# A nanobody against a SpoVG family protein

Let's start with a tyrosine. It sits on a strand of our target, a SpoVG family protein from Candidatus Saccharibacteria, and the starting nanobody meets it through both side-chain contacts and backbone hydrogen bonding.

Here is the target: MTVSEVNITPVKPTDGLVAFANCVIDGQLYVGSLGVHQLLNGTGYRITYPTKRIGSRQLNYFHPVTKEAGKLIEQAVVAKCIELFERSDEQYDRHSKTTHTRT

And here is the starting nanobody, numbered sequentially along its chain: QVQLVESGGGVVQPGRSLRLSCAASGSISDIVIEGWYRQAPGKQRELVASIINALNKINYADSVKGRFTISRDNSKNTMYLQMNSLKPEDTAVYYCYAYYVESDPDDYLKVYSYWGQGTQVTVSS

Folding the sequences together gives this model.
Amino acid sequence: MTVSEVNITPVKPTDGLVAFANCVIDGQLYVGSLGVHQLLNGTGYRITYPTKRIGSRQLNYFHPVTKEAGKLIEQAVVAKCIELFERSDEQYDRHSKTTHTRT
Amino acid sequence: QVQLVESGGGVVQPGRSLRLSCAASGSISDIVIEGWYRQAPGKQRELVASIINALNKINYADSVKGRFTISRDNSKNTMYLQMNSLKPEDTAVYYCYAYYVESDPDDYLKVYSYWGQGTQVTVSS
Repeated sequence: MTVSEVNITPVKPTDGLVAFANCVIDGQLYVGSLGVHQLLNGTGYRITYPTKRIGSRQLNYFHPVTKEAGKLIEQAVVAKCIELFERSDEQYDRHSKTTHTRT
Repeated sequence: QVQLVESGGGVVQPGRSLRLSCAASGSISDIVIEGWYRQAPGKQRELVASIINALNKINYADSVKGRFTISRDNSKNTMYLQMNSLKPEDTAVYYCYAYYVESDPDDYLKVYSYWGQGTQVTVSS
């Protein structure tokens, strides 16, 4: 499975939600309205799939059916978020658990 | 724990080539982005080239496009930057870097970055 054409649309942060994402699966299926949630300290992301309410239940419009597919989508979206949000020298110098420090 | 070690820097004349290497120690199964930054004296660090592994995409800074080529050898766990047609403006300390992710129990992908110590490239006559 390939993930391509990843697009990130930033929004006003609300309860960790910082963006929506969309992408194309296998060059054939558009999936959109993926929620991008970022930890307040900026060290992590969580990707959510869109839901609708049916009675008292919240149901996904779509979701991965294998752990591998879910991992590929999440990694692709997070990689794009890193590219867009974490490019400044200040963020790169201070955002890390690496043992190498740049002054 | 991962360490990145750059090599291949040096002093060369304009128009010559160098190949930088970035060897990774340890097991890195979830690298999502890797590449090279450079920093010249008195300037901000700038992206030179990157591989976005999850998207099978390579990016180059406009100033190096067509002259530099980034690649990876998975069997050696080593990333390369081939630098051709070097110019005095390419003089900088070159750093390799990698972002990797690790899942936690709360379904967050934690982002970690690793940076090498840098290798000096000097292009002068």

That tyrosine is the target's Y45. The binder's CDR3 runs alongside it, while all three CDRs touch a target helix spanning K71 to E83. Every structure and outcome we will see is a computer prediction, with nothing measured at the bench. Each mutant is built on, and compared with, the best design so far, which we'll call the template.

## CDR3 between strand and helix

We begin with V32T in CDR1 and L109Y in CDR3, which together give a predicted loss. In the template, V32 rests against Q75 on the target helix. L109 pairs its backbone with the target's Y45 and lays its side chain against E74 and V78. The mutant has no reliable pose, and this pair alone can't tell us whether the added polarity or the added bulk is responsible.

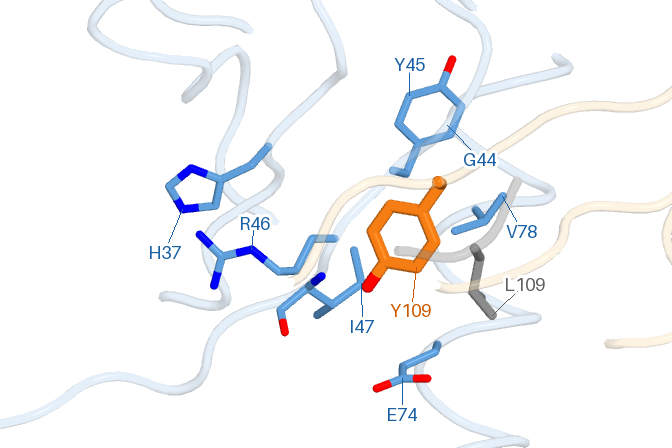
L109Y is laid onto the template's pose near target Y45, E74 and V78, with the old side chain gray, the new one orange and the target blue. Only one of the repeated predictions is pictured each time, with dashes for its possible hydrogen bonds; the description keeps to bonds found in a majority of the models.

Y112F, further along CDR3, leaves predicted binding about the same. The tyrosine has no steady partner. The phenylalanine touches the target's H100, and the pose shifts, bringing the binder's Y97 against the target's E86. New contacts need not mean a better design, and the template stays.

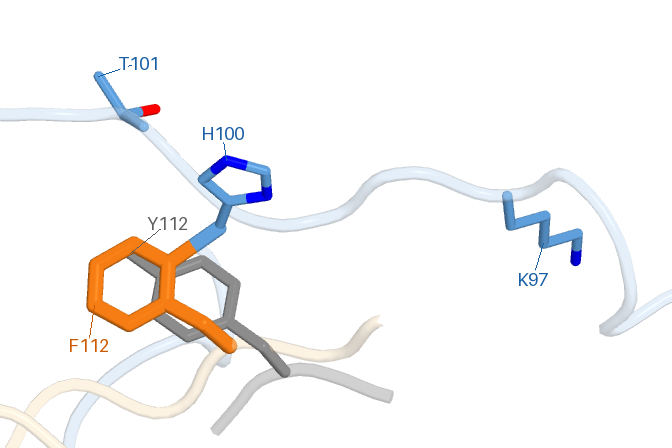
Y112F is shown with target K97, H100 and T101.

V101N, also in CDR3, is expected to hurt. The valine leans on the target's Q75, and with asparagine the model cannot place the binder confidently. Pairing one amide with another may sound attractive, but this spot probably calls for a nonpolar surface.

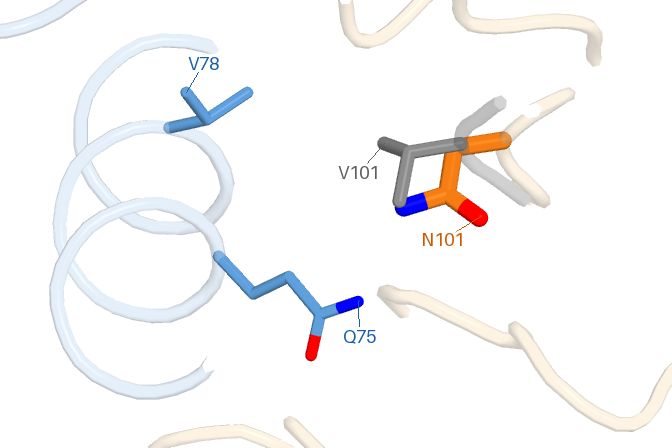
V101N is shown beside target Q75 and V78.

With D106Y we get a predicted loss. The aspartate only grazes the target's R46, yet the mutant has no dependable pose. So faint a contact doesn't explain the result, though the negative charge or the shape of the loop may matter.

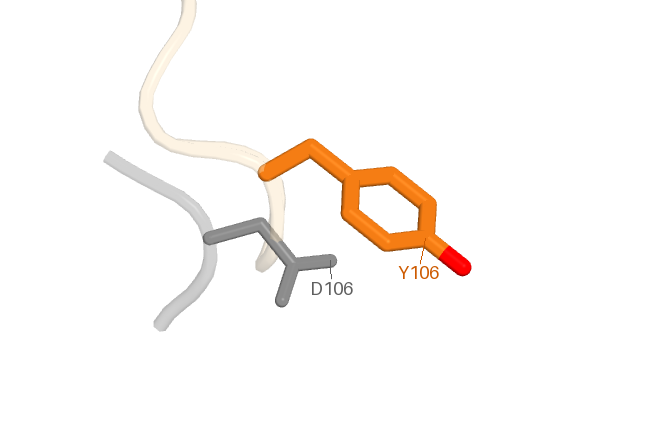
D106Y is laid onto the template's pose, with no target residue close enough to draw.

Back at position 101, V101I makes no real difference to the prediction. Isoleucine meets the target's Q75 as valine does, the pose shifts, and the binder's D30 gains a close contact with the target's K71. Set beside asparagine, this suggests that a branched hydrocarbon suits the position and an extra carbon adds little. We keep valine.

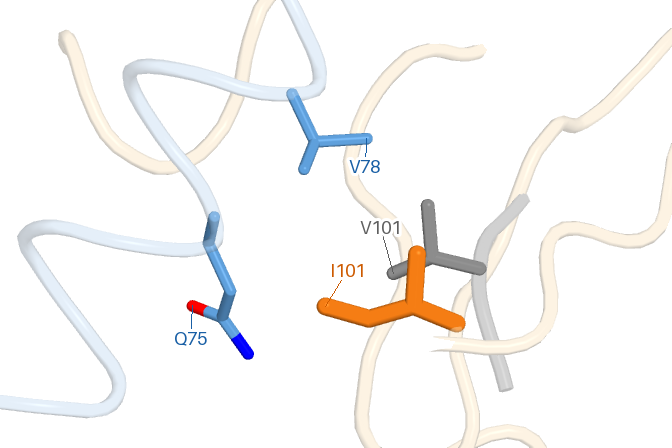
V101I is shown with target Q75 and V78.

The double mutant Y108N and K110P is expected to be a weaker binder. In the template, Y108 lies across the target's L39, Y45 and R46, and K110 also touches L39. No convincing complex emerges for the mutant. Proline could distort the backbone beside the strand, but an aromatic ring goes at the same time, so we can't separate the effects.

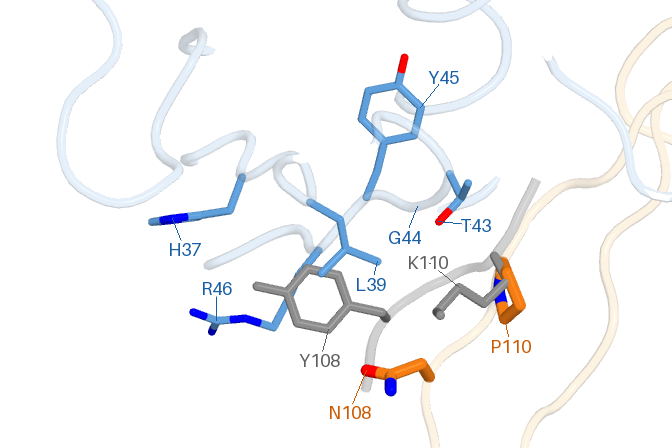
Y108N and K110P are laid onto the template's pose near target L39, T43, Y45 and R46.

Now take L109Y alone: it is expected to reduce affinity. The pose is again uncertain, so this substitution is harmful without V32T. Leucine sits where the target's strand, at Y45, meets its helix, at E74 and V78. A larger, rigid ring plausibly fits that junction poorly.

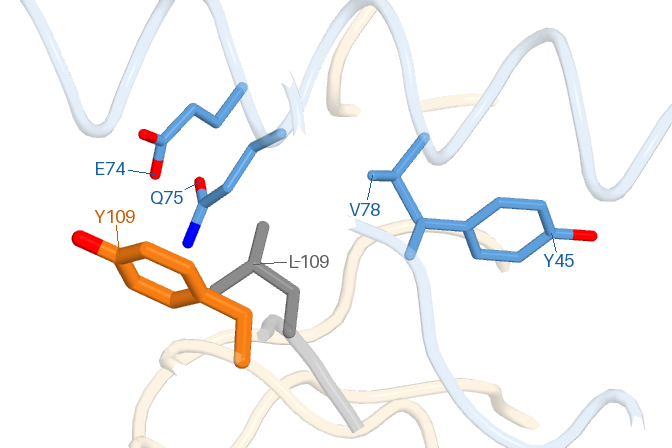
L109Y is laid onto the template's pose beside target Y45, E74, Q75 and V78.

Combining A54I in CDR2 with Y108N brings a predicted gain. Alanine touches Q75 and A76 on the target helix, and isoleucine keeps both while reaching L72. Asparagine at 108 gives up the contact with the target's Y45, stays against L39 and hydrogen-bonds to R46. Elsewhere, the binder's V32 and V101 pick up the target's A79 and V78 respectively, while its L55 loses A76.

Fuller coverage of the helix and a polar partner for arginine are both reasonable explanations, and neither substitution is isolated. We do learn that N108 can be accommodated, which casts suspicion on the earlier proline. This mutant becomes the template.

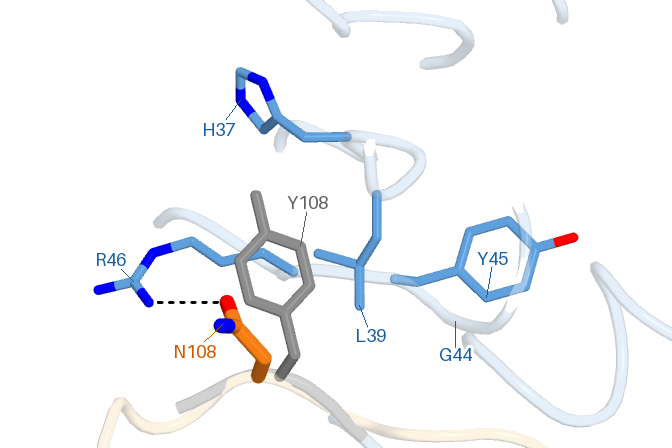
Y108N is shown with target L39, Y45 and R46.

Y112D is expected to enhance affinity. The tyrosine has no consistent contact, and aspartate merely brushes the target's T99. Over in CDR1, the binder's D30 regains the hydrogen bond to target Q75 seen in the starting design. These contacts explain little. Since phenylalanine made no difference, perhaps a small, charged group better suits the target's polar C-terminal stretch. We carry D112 forward.

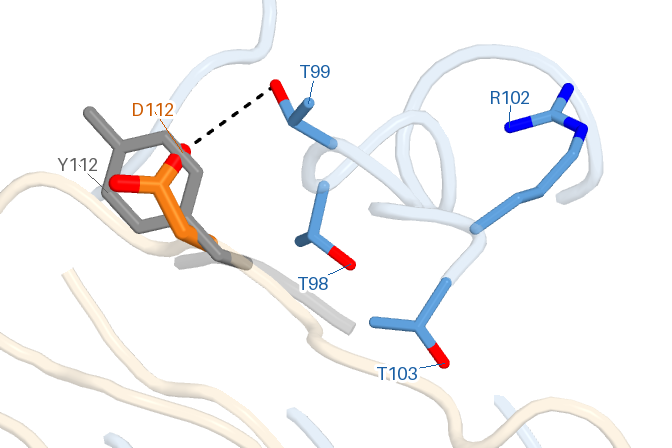
Y112D is shown with target T98, T99, R102 and T103.

On this template, L109Y produces a large predicted loss. Leucine here touches the target's Y45, E74 and V78 and keeps its backbone bond to Y45, while tyrosine again leaves the model without a trustworthy pose. Changes elsewhere apparently haven't made room for the ring.

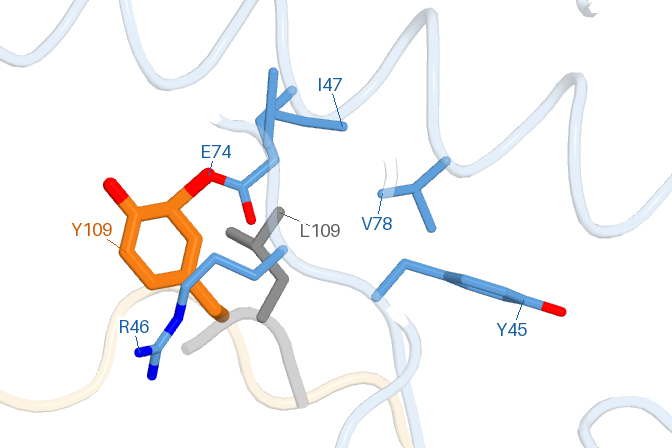
L109Y is shown among target Y45, R46, I47, E74 and V78.

## CDR1 and CDR2 along the helix

In CDR2, L55F is expected to weaken binding. Leucine contacts the target's V6 and K80, and phenylalanine adds A76. But look at what disappears: the hydrogen bond from binder D30 to target Q75, the contact of binder V32 with target A79, and the salt bridge from binder K57 to target E83. The ring may gain its extra contact by nudging the neighbouring loops out of place.

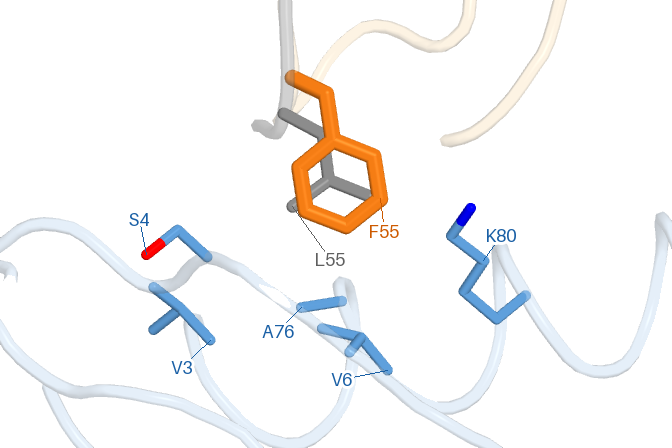
L55F is shown with target V6, A76 and K80.

V32F together with I52Y is expected to hurt badly. The binder's V32 sits against the target's Q75 and A79, and its I52 against E83. With both enlarged, no credible pose remains. Crowding against the helix is a likely cause, though we can't assign it to either ring.

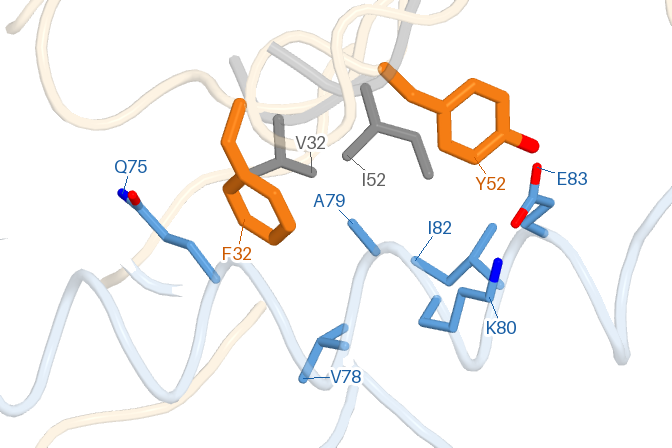
V32F and I52Y are shown along target Q75, A79, I82 and E83.

For D30L with K110S, the predicted loss is large. The binder's D30 makes a salt bridge with the target's K71 and a hydrogen bond to Q75, and a leucine side chain can do neither. The binder's K110 touches the target's L39 and hydrogen-bonds to T43, which serine may be too short to manage. The mutant's placement is unresolved, and either substitution could be responsible.

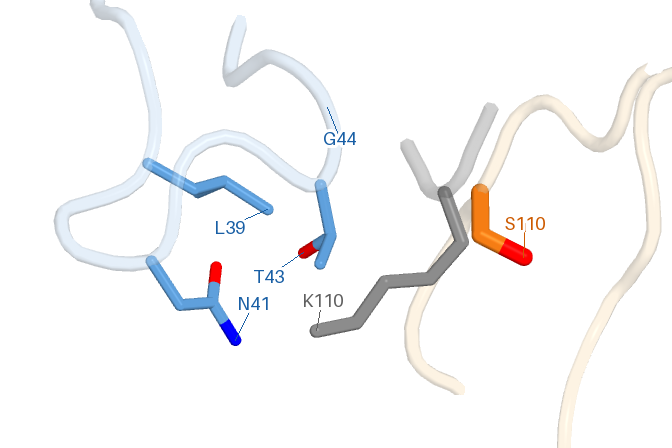
K110S is laid onto the template's pose near target L39, N41, T43 and G44.

Pair L55F with L109G, and we expect a much weaker binder. The template's leucines contact the target's V6 and K80 from position 55, and Y45, E74 and V78 from position 109. The mutant has no settled pose. L55F alone costs less in the predictions, so glycine probably adds to the damage by emptying the junction and loosening the loop.

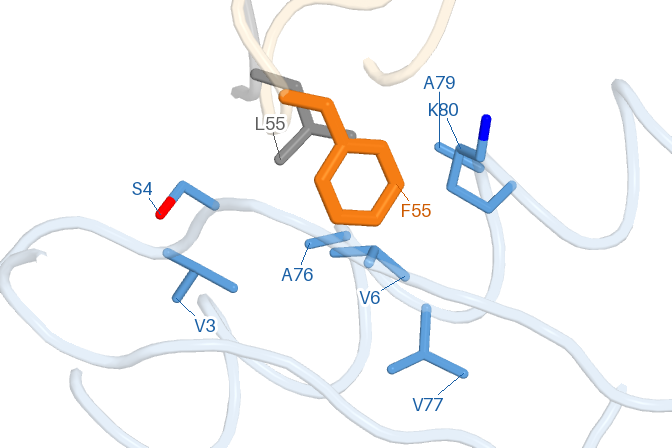
L55F is laid onto the template's pose near target V6, A76 and K80.

## The far end of CDR3

V111P is expected to reduce affinity sharply. Valine forms a backbone hydrogen bond with the target's T43 and nestles against G44, Y45 and I82. With proline, the model finds no arrangement it can trust. Proline lacks a backbone NH and restricts the chain's angles, so it likely disrupts the pairing along this edge.

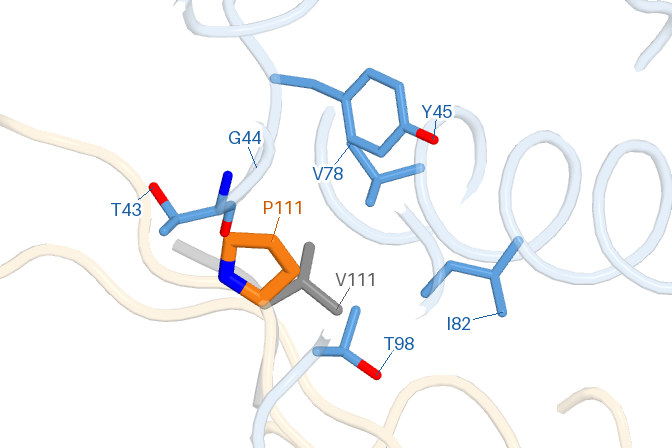
V111P is laid onto the template's pose near target T43, G44, Y45 and I82.

S113K gives a predicted gain. Serine only skims the target's T98 and T99. Lysine forms a salt bridge with D93, lies against H95, and makes backbone hydrogen bonds with H95 and K97, all on the target. The pose shifts, and the hydrogen bonds from binder D30 to target Q75 and from binder N59 to target E83 are lost. A long, positive side chain reaching the aspartate may help hold the two backbones together. We adopt it as the template.

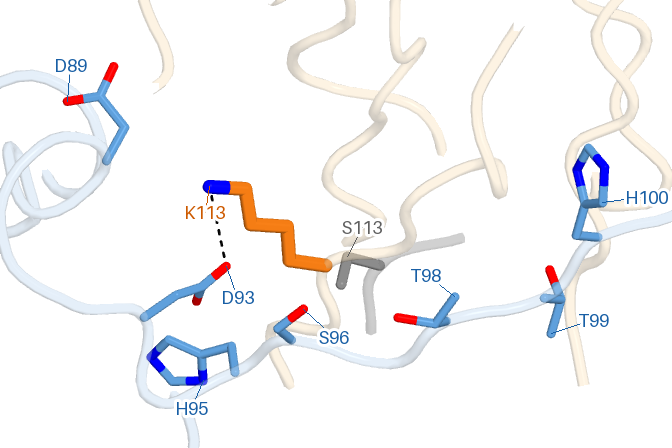
S113K is shown with target D89, D93, H95 and S96.

## The whole interface

That mutant is the best design overall. It carries A54I, Y108N, Y112D and S113K, and is predicted to bind far better than the starting nanobody, with a confidently modelled interface.

Here is its sequence: QVQLVESGGGVVQPGRSLRLSCAASGSISDIVIEGWYRQAPGKQRELVASIINILNKINYADSVKGRFTISRDNSKNTMYLQMNSLKPEDTAVYYCYAYYVESDPDDNLKVDKYWGQGTQVTVSS

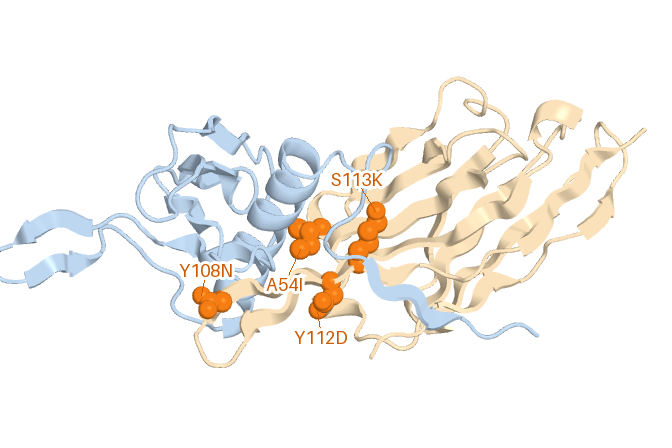
The final complex is shown with the target pale blue, the binder pale orange and the substituted side chains as orange spheres.

So what does this target want? Along its Y45 strand, the predictions favor a CDR3 that pairs backbone to backbone, binder L109 with target Y45 and binder V111 with target T43. Leucine at 109 and valine at 111 also reach across to the helix. A small polar residue at 108 can engage the target's R46, and D106 is worth keeping.

On the helix, they favor aliphatic side chains: V32, L55, valine or isoleucine at 101, and I54, which arrived together with N108. Charged partners flank these, with binder D30 facing target K71 and binder K57 facing target E83. Near the target's C-terminus, they favor complementary charges, with binder D112 pairing with target K97 in the final model and binder K113 with target D93.

The predictions argue against tyrosine at binder positions 106 and 109, phenylalanine at 55, asparagine at 101 and proline at 111. On the weaker evidence of double mutants, they also discourage rings at 32 and 52, glycine at 109, and replacing D30 or K110.